# Antibody variants against HDC06929

The target is HDC06929 from Drosophilinae: MFPDLPQKPPRTLRYVEKAFDLVKSKKHVRDVVILNESGHPVMSTMDREDAVQFSGPFQAIRGRLERGMSKIDPTDELLMLRIRTRTNEVLLVPDSKITLLVVQNAHDYFEK

The starting antibody Fv, with heavy chain (HC) and light chain (LC) each numbered sequentially: VH: EVTLKESGPALVKPTQTLTLTCTFSGFSLATDYYKAGWIRQPPGKALEWLANIHQNDKKYYNPSLKNRLTISKDTSKNQVVLTMTNMDPVDTATYYCARMELGAFDVWGQGTMVTVSS VL: DIQMTQSPSSLSASVGDRVTITCLASEDILSNLAWYQQKPGKAPKLLIYAAKYLQSGVPSRFSGSGSGTDYTLTISSLQPEDFATYYCQQSYSSSLTFGGGTKVEIK

Predicted starting complex, target first:
């Protein structure tokens, strides 16, 4: 699991930077938002207003999915949610301390 | 390869309205996730951001110029359009359009010089 | 508005020098900062996005660092083609702002 947010020593890879490094290797990434436990952005390539407005619906969907999954199998855990739309793909990766949101271009499927 | 090209008048008289058009190639404003903007630079001066428009049609303006600026898109022509009212000689500058990705302007047009004089 | 204070406004350096340019934001911008290079008569060119990530095609002698309000662009060994004006820019606010620029000149 990812390390705790910034009260940790610099020798520990900061979770925010590690998550962003992982995502930047994907050439189709268009935006990234990282949320704390309260659902507030702590890192974003969006402006702050867009990051908040973008994140709200996906946090709500996450909550509904986690509750539903717990009813189906209480021993399971949501690791990742991927939503494909006509214009993009949104990845949501929850963790105990943060939530990673990635907007990526699905355009390889639509260029042809 | 994505390219952008600005078009519009090179000369504008004071008080007139400037209309600039940015045409995108290699990228679709109708189907792609995007953010685009306009930046200007007076001769010998720093860059100044003017406005952004996002795929979902949200628009953002430089607060000091907000009442003079309108940004819009025409997805059928693959264009972003900037209108600036009540032009003044201090608005003489090179005007750039640019695409934003990952919080940065990664593709820029060549720029168009707009001179405002009597 | 988030003010971006860039320093120095100009500097003179020789080929091979290590050059450091700083950018101070008036509030935390959560590493939502870009660095651009601009040569006379040309459009700006993106060097660094998200404070520290190198844009494709940019030489590795360029690096970005910092967090919060304090950010730095470093050129590890200045080359002849690096004489230019450099700008920082924040995208954290919906009102984007550029720094005032740093002109890097031949000593």

Every structure and binding outcome here is a computed prediction, not a measurement.

## Trial 1: HC A30S

The predicted effect of HC A30S on binding, judged against the starting design, is neutral. Ala30, in CDR-H1, only grazes target Arg86, and serine makes no lasting contact. The added hydroxyl seems to have no partner, and the starting design remains the incumbent, the best design so far.

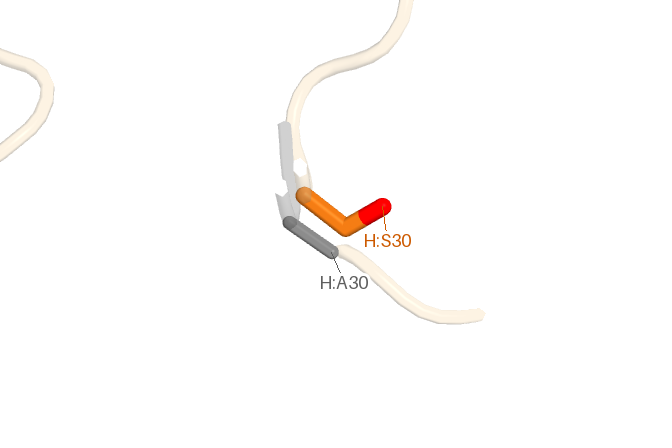
HC A30S, with no target residue near enough to draw; close-ups show the old side chain in gray, the new one in orange and target residues in blue. Dashes in these pictures mark polar contacts in a single prediction; a bond that most other predictions lack is treated as absent in the text.

## Trial 2: HC Y34W

In the presence of HC Y34W, modelled binding appears enhanced. Neither tyrosine nor tryptophan at this CDR-H1 position holds a steady contact with the target, so the contacts do not explain the gain. The larger ring might brace the neighbouring HC Tyr33 and Lys35, which both engage target Asp31, but that is conjecture. Trp34 is carried forward.

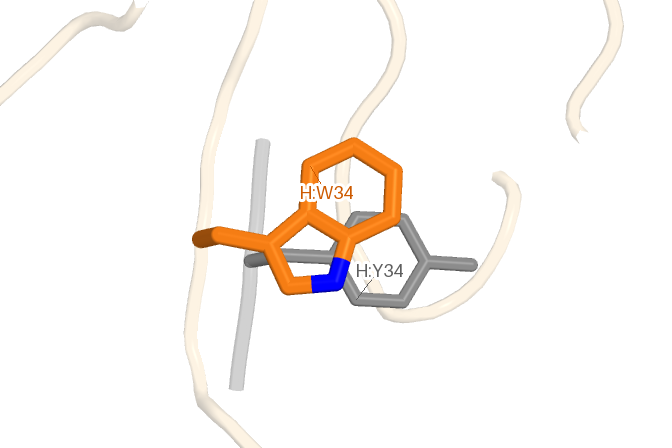
HC Y34W, with no target residue close enough to show.

## Trial 3: HC Q55W

HC Q55W versus the incumbent gives a large predicted advantage to the incumbent. Gln55, in CDR-H2, lightly touches target Thr87. With tryptophan, the antibody cannot be placed reliably on the target, so there are no new contacts to interpret. A rigid indole may be too bulky for a spot that accepts a flexible polar side chain. Gln55 stays.

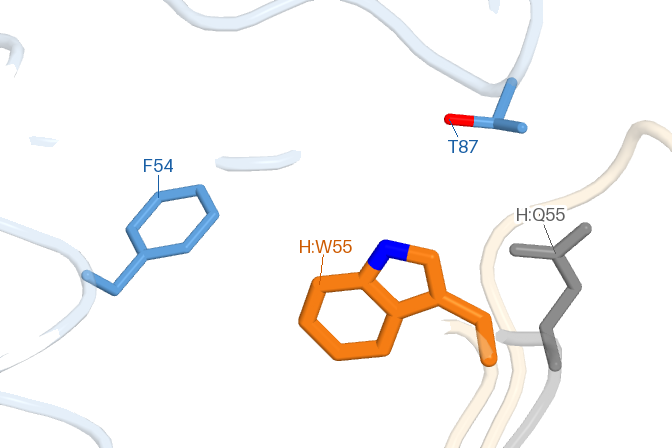
HC Q55W with target Phe54 and Thr87.

## Trial 4: LC S94A

What LC S94A is expected to do to binding is leave it as is. Ser94, in CDR-L3, brushes target Asp47, while alanine rests against that residue more fully. The two side chains differ only by a hydroxyl, which apparently contributes little here. The change is not kept.

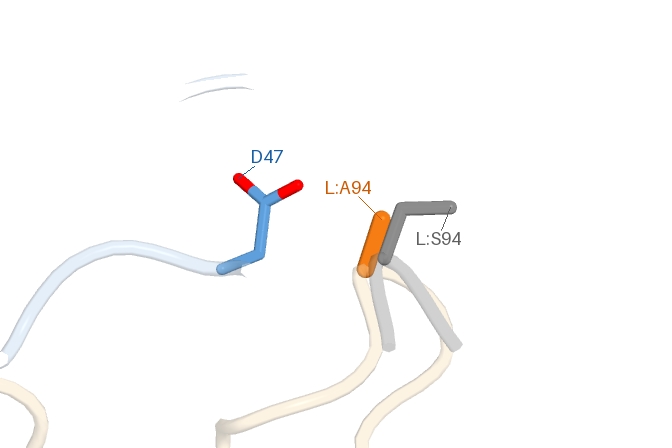
LC S94A with target Asp47.

## Trial 5: HC Y60K

HC Y60K, in CDR-H2, is predicted to strengthen binding. Tyr60 donates a hydrogen bond to target Asp50, whereas lysine forms salt bridges with target Asp47, Glu49 and Asp50. Elsewhere, HC Lys58 gains packing against target Asp50, and LC Asn32 loses its packing against target Thr45.

These acidic residues cluster where a target loop runs into a helix. A flexible, positively charged side chain can sit among the carboxylates, which probably suits the patch better than a neutral phenol does. Lys60 joins Trp34 in the incumbent.

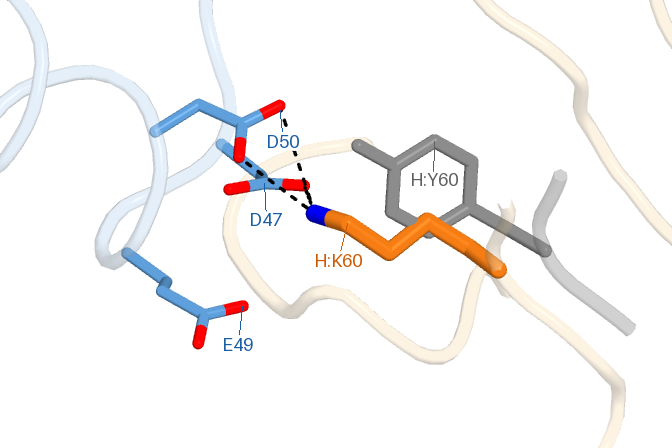
HC Y60K with target Asp47, Glu49 and Asp50.

## Trial 6: LC Y92S

The computed effect of LC Y92S on binding is neutral. Tyr92, in CDR-L3, lies against target Arg48, and their backbones share a hydrogen bond. Serine keeps that bond and trades the packing for further hydrogen bonding to Arg48. LC Asp28 also gains a backbone hydrogen bond to that arginine, while LC Leu30 and Asn32 pick up packing on target Pro41 and Thr45, respectively. These gains may offset the missing ring. The incumbent keeps Tyr92.

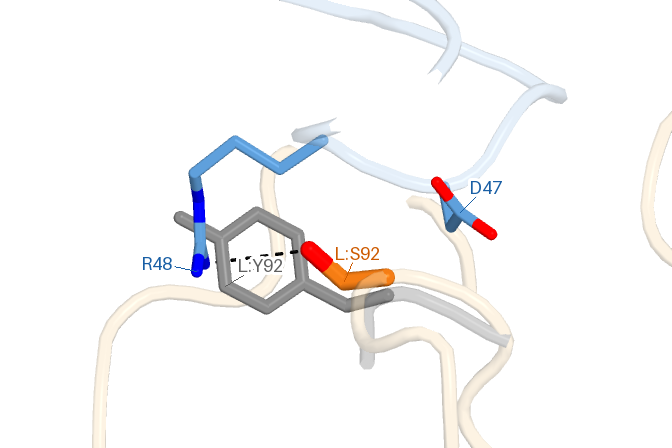
LC Y92S with target Asp47 and Arg48.

## Trial 7: LC Y53R

Judged against the incumbent, LC Y53R has a neutral effect on predicted binding. Tyr53, in CDR-L2, lies across Phe20, Asp21 and Lys24 of a target helix and hydrogen-bonds to Asp21. Arginine retains only the Phe20 contact but adds a hydrogen bond to the backbone of target Glu17. Both side chains combine a flat surface with a hydrogen-bond donor, which may be why either serves. Tyr53 stays.

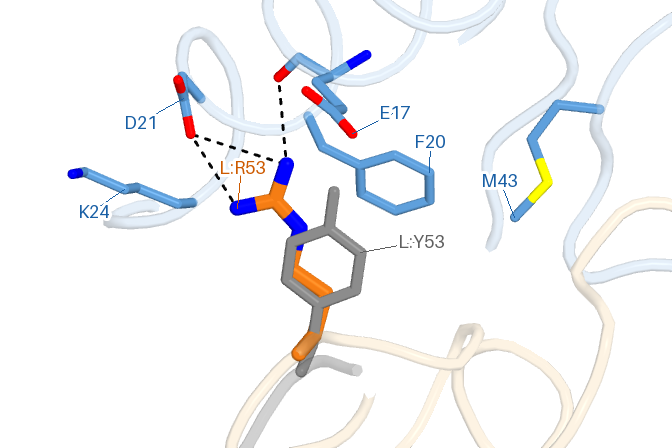
LC Y53R with target Glu17, Phe20, Asp21, Lys24 and Met43.

## Trial 8: HC E101Q

With HC E101Q present, modelled binding appears unaffected. Glu101, in CDR-H3, packs against target Arg30 and forms a salt bridge with it. Glutamine, similar in shape but uncharged, keeps just the packing. This suggests that the charge pair adds little overall, as can happen when its attraction barely repays the cost of shedding water. Glu101 is retained.

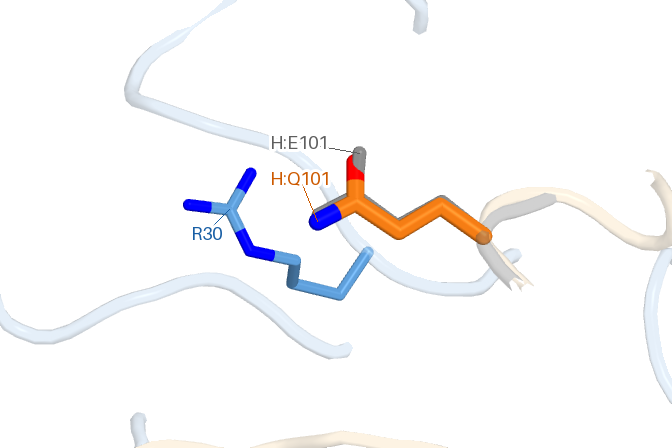
HC E101Q with target Arg30.

## Trial 9: HC L102F

HC L102F versus the incumbent is a tie in predicted binding. Leu102, in CDR-H3, makes a backbone-to-backbone hydrogen bond with target Arg30 and nestles against Arg30, Asp31 and Thr45. Phenylalanine lacks that bond and sits against target Val29 and Thr45.

LC Tyr49 gains contact with target Lys24, but HC Glu101 stops packing on target Arg30, and LC Asn32 loses its hydrogen bonds to the backbone of target Ser44 and Met46. The contacts do not readily explain why these losses cost so little. Leu102 stays.

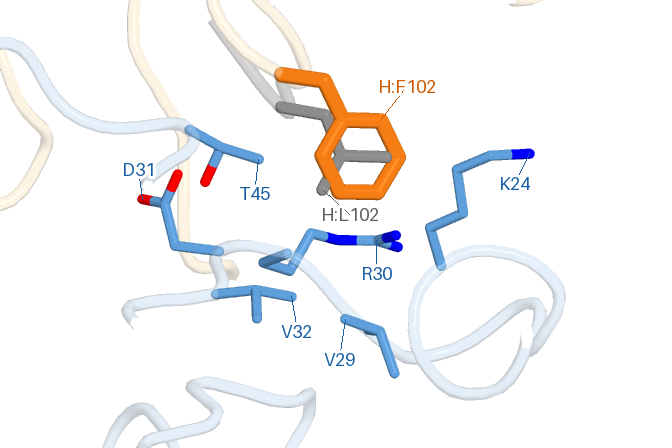
HC L102F with target Lys24, Val29, Arg30, Asp31, Val32 and Thr45.

## Trial 10: LC S94A

LC S94A, now tried with HC Lys60 in place, is expected to leave binding as it is. Serine skims target Asp47 and Glu49, and alanine skims only Asp47. The same result in two backgrounds supports the view that this hydroxyl is dispensable. The incumbent is unchanged.

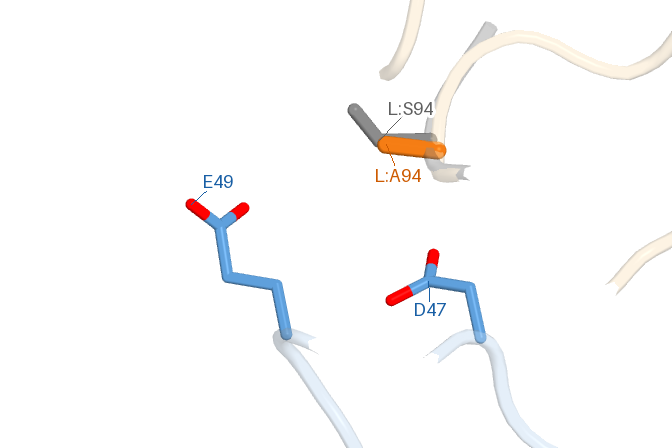
LC S94A with target Asp47 and Glu49.

## Trial 11: HC D32T

HC D32T, in CDR-H1, leaves predicted binding about where it was. Aspartate makes glancing contact with target Thr87, and threonine does so with both Thr87 and Asn105. These target loop residues are uncharged, so removing the negative charge plausibly matters little. Asp32 is kept.

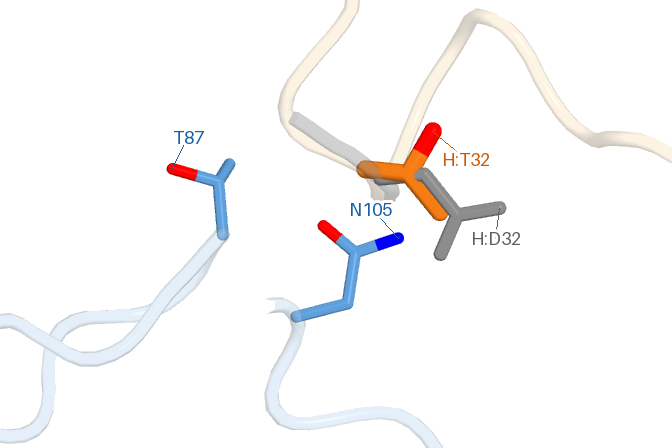
HC D32T with target Thr87 and Asn105.

## Trial 12: LC N32D

The computed effect of LC N32D on binding is detrimental. Asn32, in CDR-L1, hydrogen-bonds to the backbone of target Ser44 and Met46. Aspartate merely packs against Thr45, and the salt bridge from LC Glu27 to target Arg48 also disappears.

An amide can donate hydrogen bonds to backbone carbonyls, whereas a carboxylate cannot. Yet HC L102F loses the same bonds without a clear penalty, so part of the cost probably comes from placing a negative charge near carbonyls and the target's acidic patch. Asn32 stays.

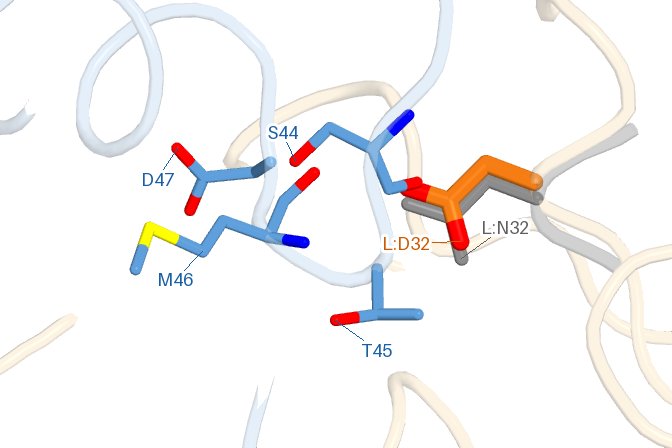
LC N32D with target Ser44, Thr45, Met46 and Asp47.

## Trial 13: HC G103K

The effect of HC G103K on binding, judged against the incumbent, is a large predicted reduction. Gly103, in CDR-H3, sits just within reach of target Asp31 and Thr45, and the lysine variant yields no trustworthy arrangement of the complex. Light contact need not mean spare room: glycine may permit a close approach or a backbone shape that a long side chain prevents. The change is dropped.

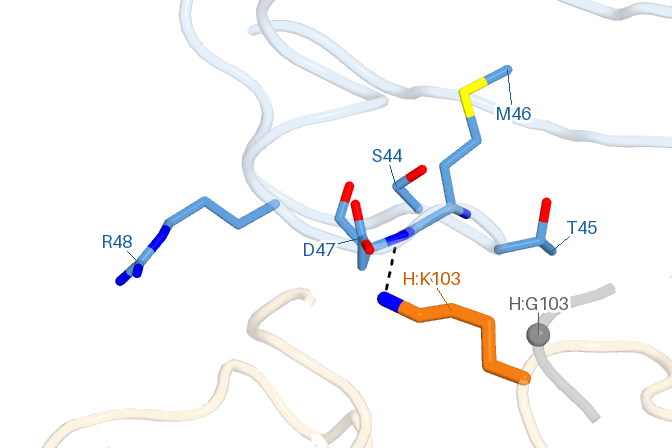
HC G103K with target Ser44, Thr45, Met46, Asp47 and Arg48.

## Trial 14: LC S91G

In the presence of LC S91G, modelled binding appears enhanced. Serine and glycine at this CDR-L3 position both just brush target Met46 and Asp47, and the new contacts arise elsewhere. HC Tyr33 gains a backbone hydrogen bond to target Asn105, and LC Leu30 packs against target Pro41 and Met43. Removing the side chain may let the surrounding loops settle more closely on the target. LC Gly91 joins HC Trp34 and Lys60 in the incumbent.

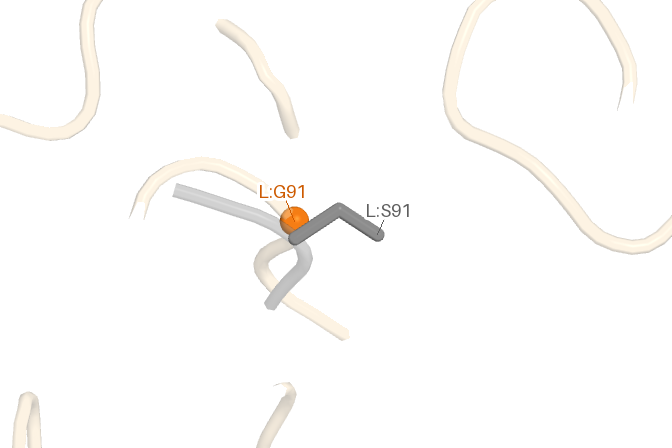
LC S91G, with no target residue near enough to draw.

## Trial 15: HC G103R

HC G103R versus the incumbent comes out heavily in the incumbent's favor for predicted binding. In the current incumbent, Gly103 shares a backbone-to-backbone hydrogen bond with target Thr45. Arginine replaces it with packing on Thr45, Met46 and Asp47, and the antibody shifts on the target.

HC Leu102 gains contact with target Val23 and LC Ser94 with target Asp47, but HC Tyr33 loses its packing on target Asp31, Asn88 and Val103. Making room for arginine seems to cost more than the new contacts return. Gly103 stays.

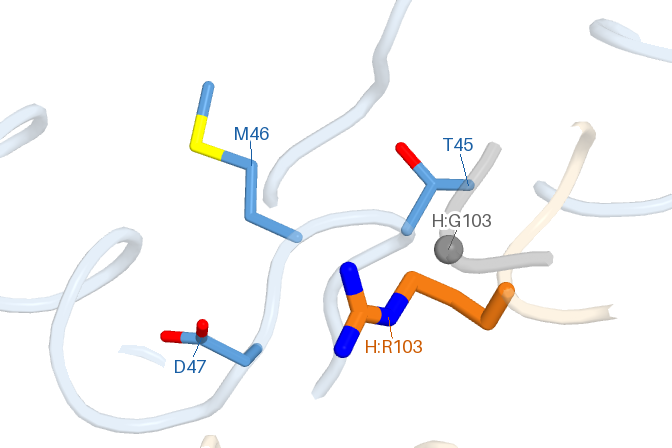
HC G103R with target Thr45, Met46 and Asp47.

## Trial 16: LC G91F

What LC G91F does to predicted binding is weaken it. Where glycine lightly touches target Met46 and Asp47, phenylalanine presses on Thr45. HC Leu102 loses its packing on target Asp31, LC Leu30 its packing on target Pro41, and LC Glu27 its salt bridge to target Arg48. With glycine ranking above both serine and phenylalanine, a side chain here seems to hinder the fit of other residues. Gly91 is retained.

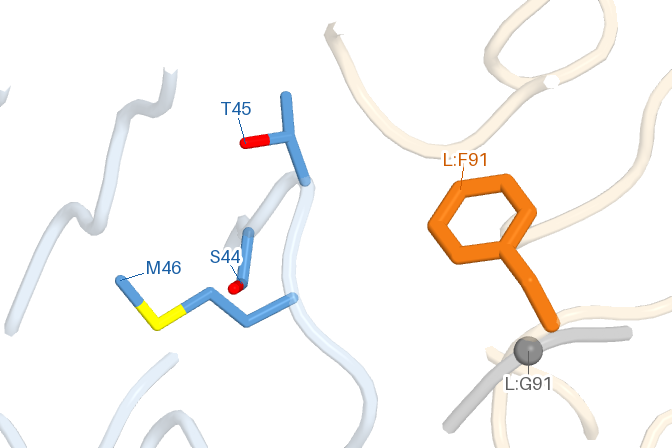
LC G91F with target Ser44, Thr45 and Met46.

## Trial 17: HC Y33V

HC Y33V, in CDR-H1, is expected to weaken binding. Tyr33 packs against target Arg30, Asp31, Asn88 and Val103, hydrogen-bonds to Asp31, and has a backbone hydrogen bond to Asn105. Valine makes backbone hydrogen bonds to Arg30 and Asn105 but packs only on Arg30. LC Ala50 also loses contact with target Phe20. A short, branched side chain probably cannot replace the reach of the ring and its hydroxyl, though this trial does not separate the two. Tyr33 stays.

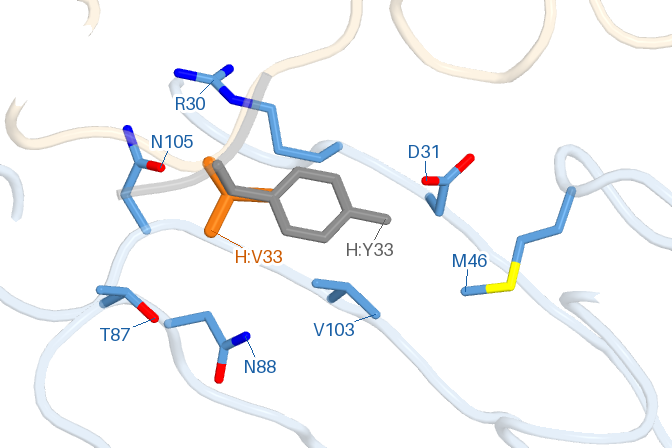
HC Y33V with target residues including Arg30, Asp31, Asn88, Val103 and Asn105.

## Trial 18: HC G103N

The computed effect of HC G103N on binding is strongly detrimental. Asparagine packs against target Thr45 and Met46 but lacks glycine's backbone bond to Thr45. HC Leu102 loses its backbone bond and packing with target Arg30, and HC Tyr33 loses its backbone bond to target Asn105. New contacts from HC Leu102 and LC Tyr49 to target Lys24 evidently do not compensate.

Because neutral asparagine fares badly, as lysine and arginine do, the likely constraint is space or backbone geometry more than charge. Gly103 stays.

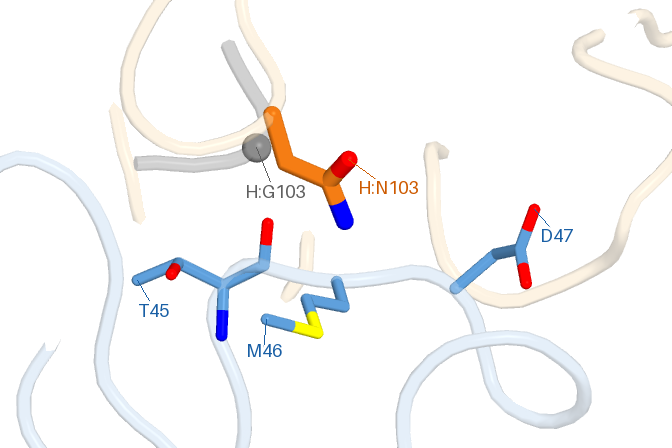
HC G103N with target Thr45, Met46 and Asp47.

## The final design: HC Y34W/Y60K with LC S91G

The best design of the series is: VH: EVTLKESGPALVKPTQTLTLTCTFSGFSLATDYWKAGWIRQPPGKALEWLANIHQNDKKKYNPSLKNRLTISKDTSKNQVVLTMTNMDPVDTATYYCARMELGAFDVWGQGTMVTVSS VL: DIQMTQSPSSLSASVGDRVTITCLASEDILSNLAWYQQKPGKAPKLLIYAAKYLQSGVPSRFSGSGSGTDYTLTISSLQPEDFATYYCQQGYSSSLTFGGGTKVEIK

It carries HC Y34W/Y60K and LC S91G. Its predicted binding is far better than that of the starting design, and its interface is modelled with confidence.

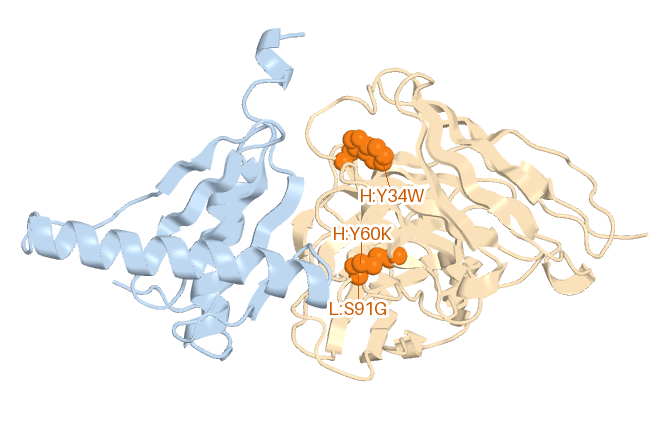
The whole final complex, with the target in pale blue, the binder in pale orange and the side chains that differ from the start as orange spheres.

## What this target wants from a binder

The predictions favor positive charge facing target Asp47, Glu49 and Asp50, supplied by lysine at HC 60 alongside HC Lys58. They favor tyrosine at HC 33 to span the surface around target Asp31, and a neutral hydrogen-bond donor, asparagine, at LC 32 against the target backbone from Ser44 to Met46. Tryptophan is preferred to tyrosine at HC 34, although it makes no steady target contact.

Near target Thr45 to Asp47, the predictions favor glycine at both HC 103 and LC 91. There is more latitude at HC 30, 32, 101 and 102 and at LC 53, 92 and 94, though only one alternative is tried at each. The salt bridges from HC Lys35, LC Glu27 and LC Lys52 to target Asp31, Arg48 and Glu17, respectively, persist in the final model but are not tested directly.

The predictions argue against a side chain at HC 103, a bulky aromatic at HC 55 or LC 91, a negative charge at LC 32, and trimming HC 33 to valine. On the whole they favor matching the acidic patch with lysine while leaving room for the antibody's loops to lie close along the target's backbone.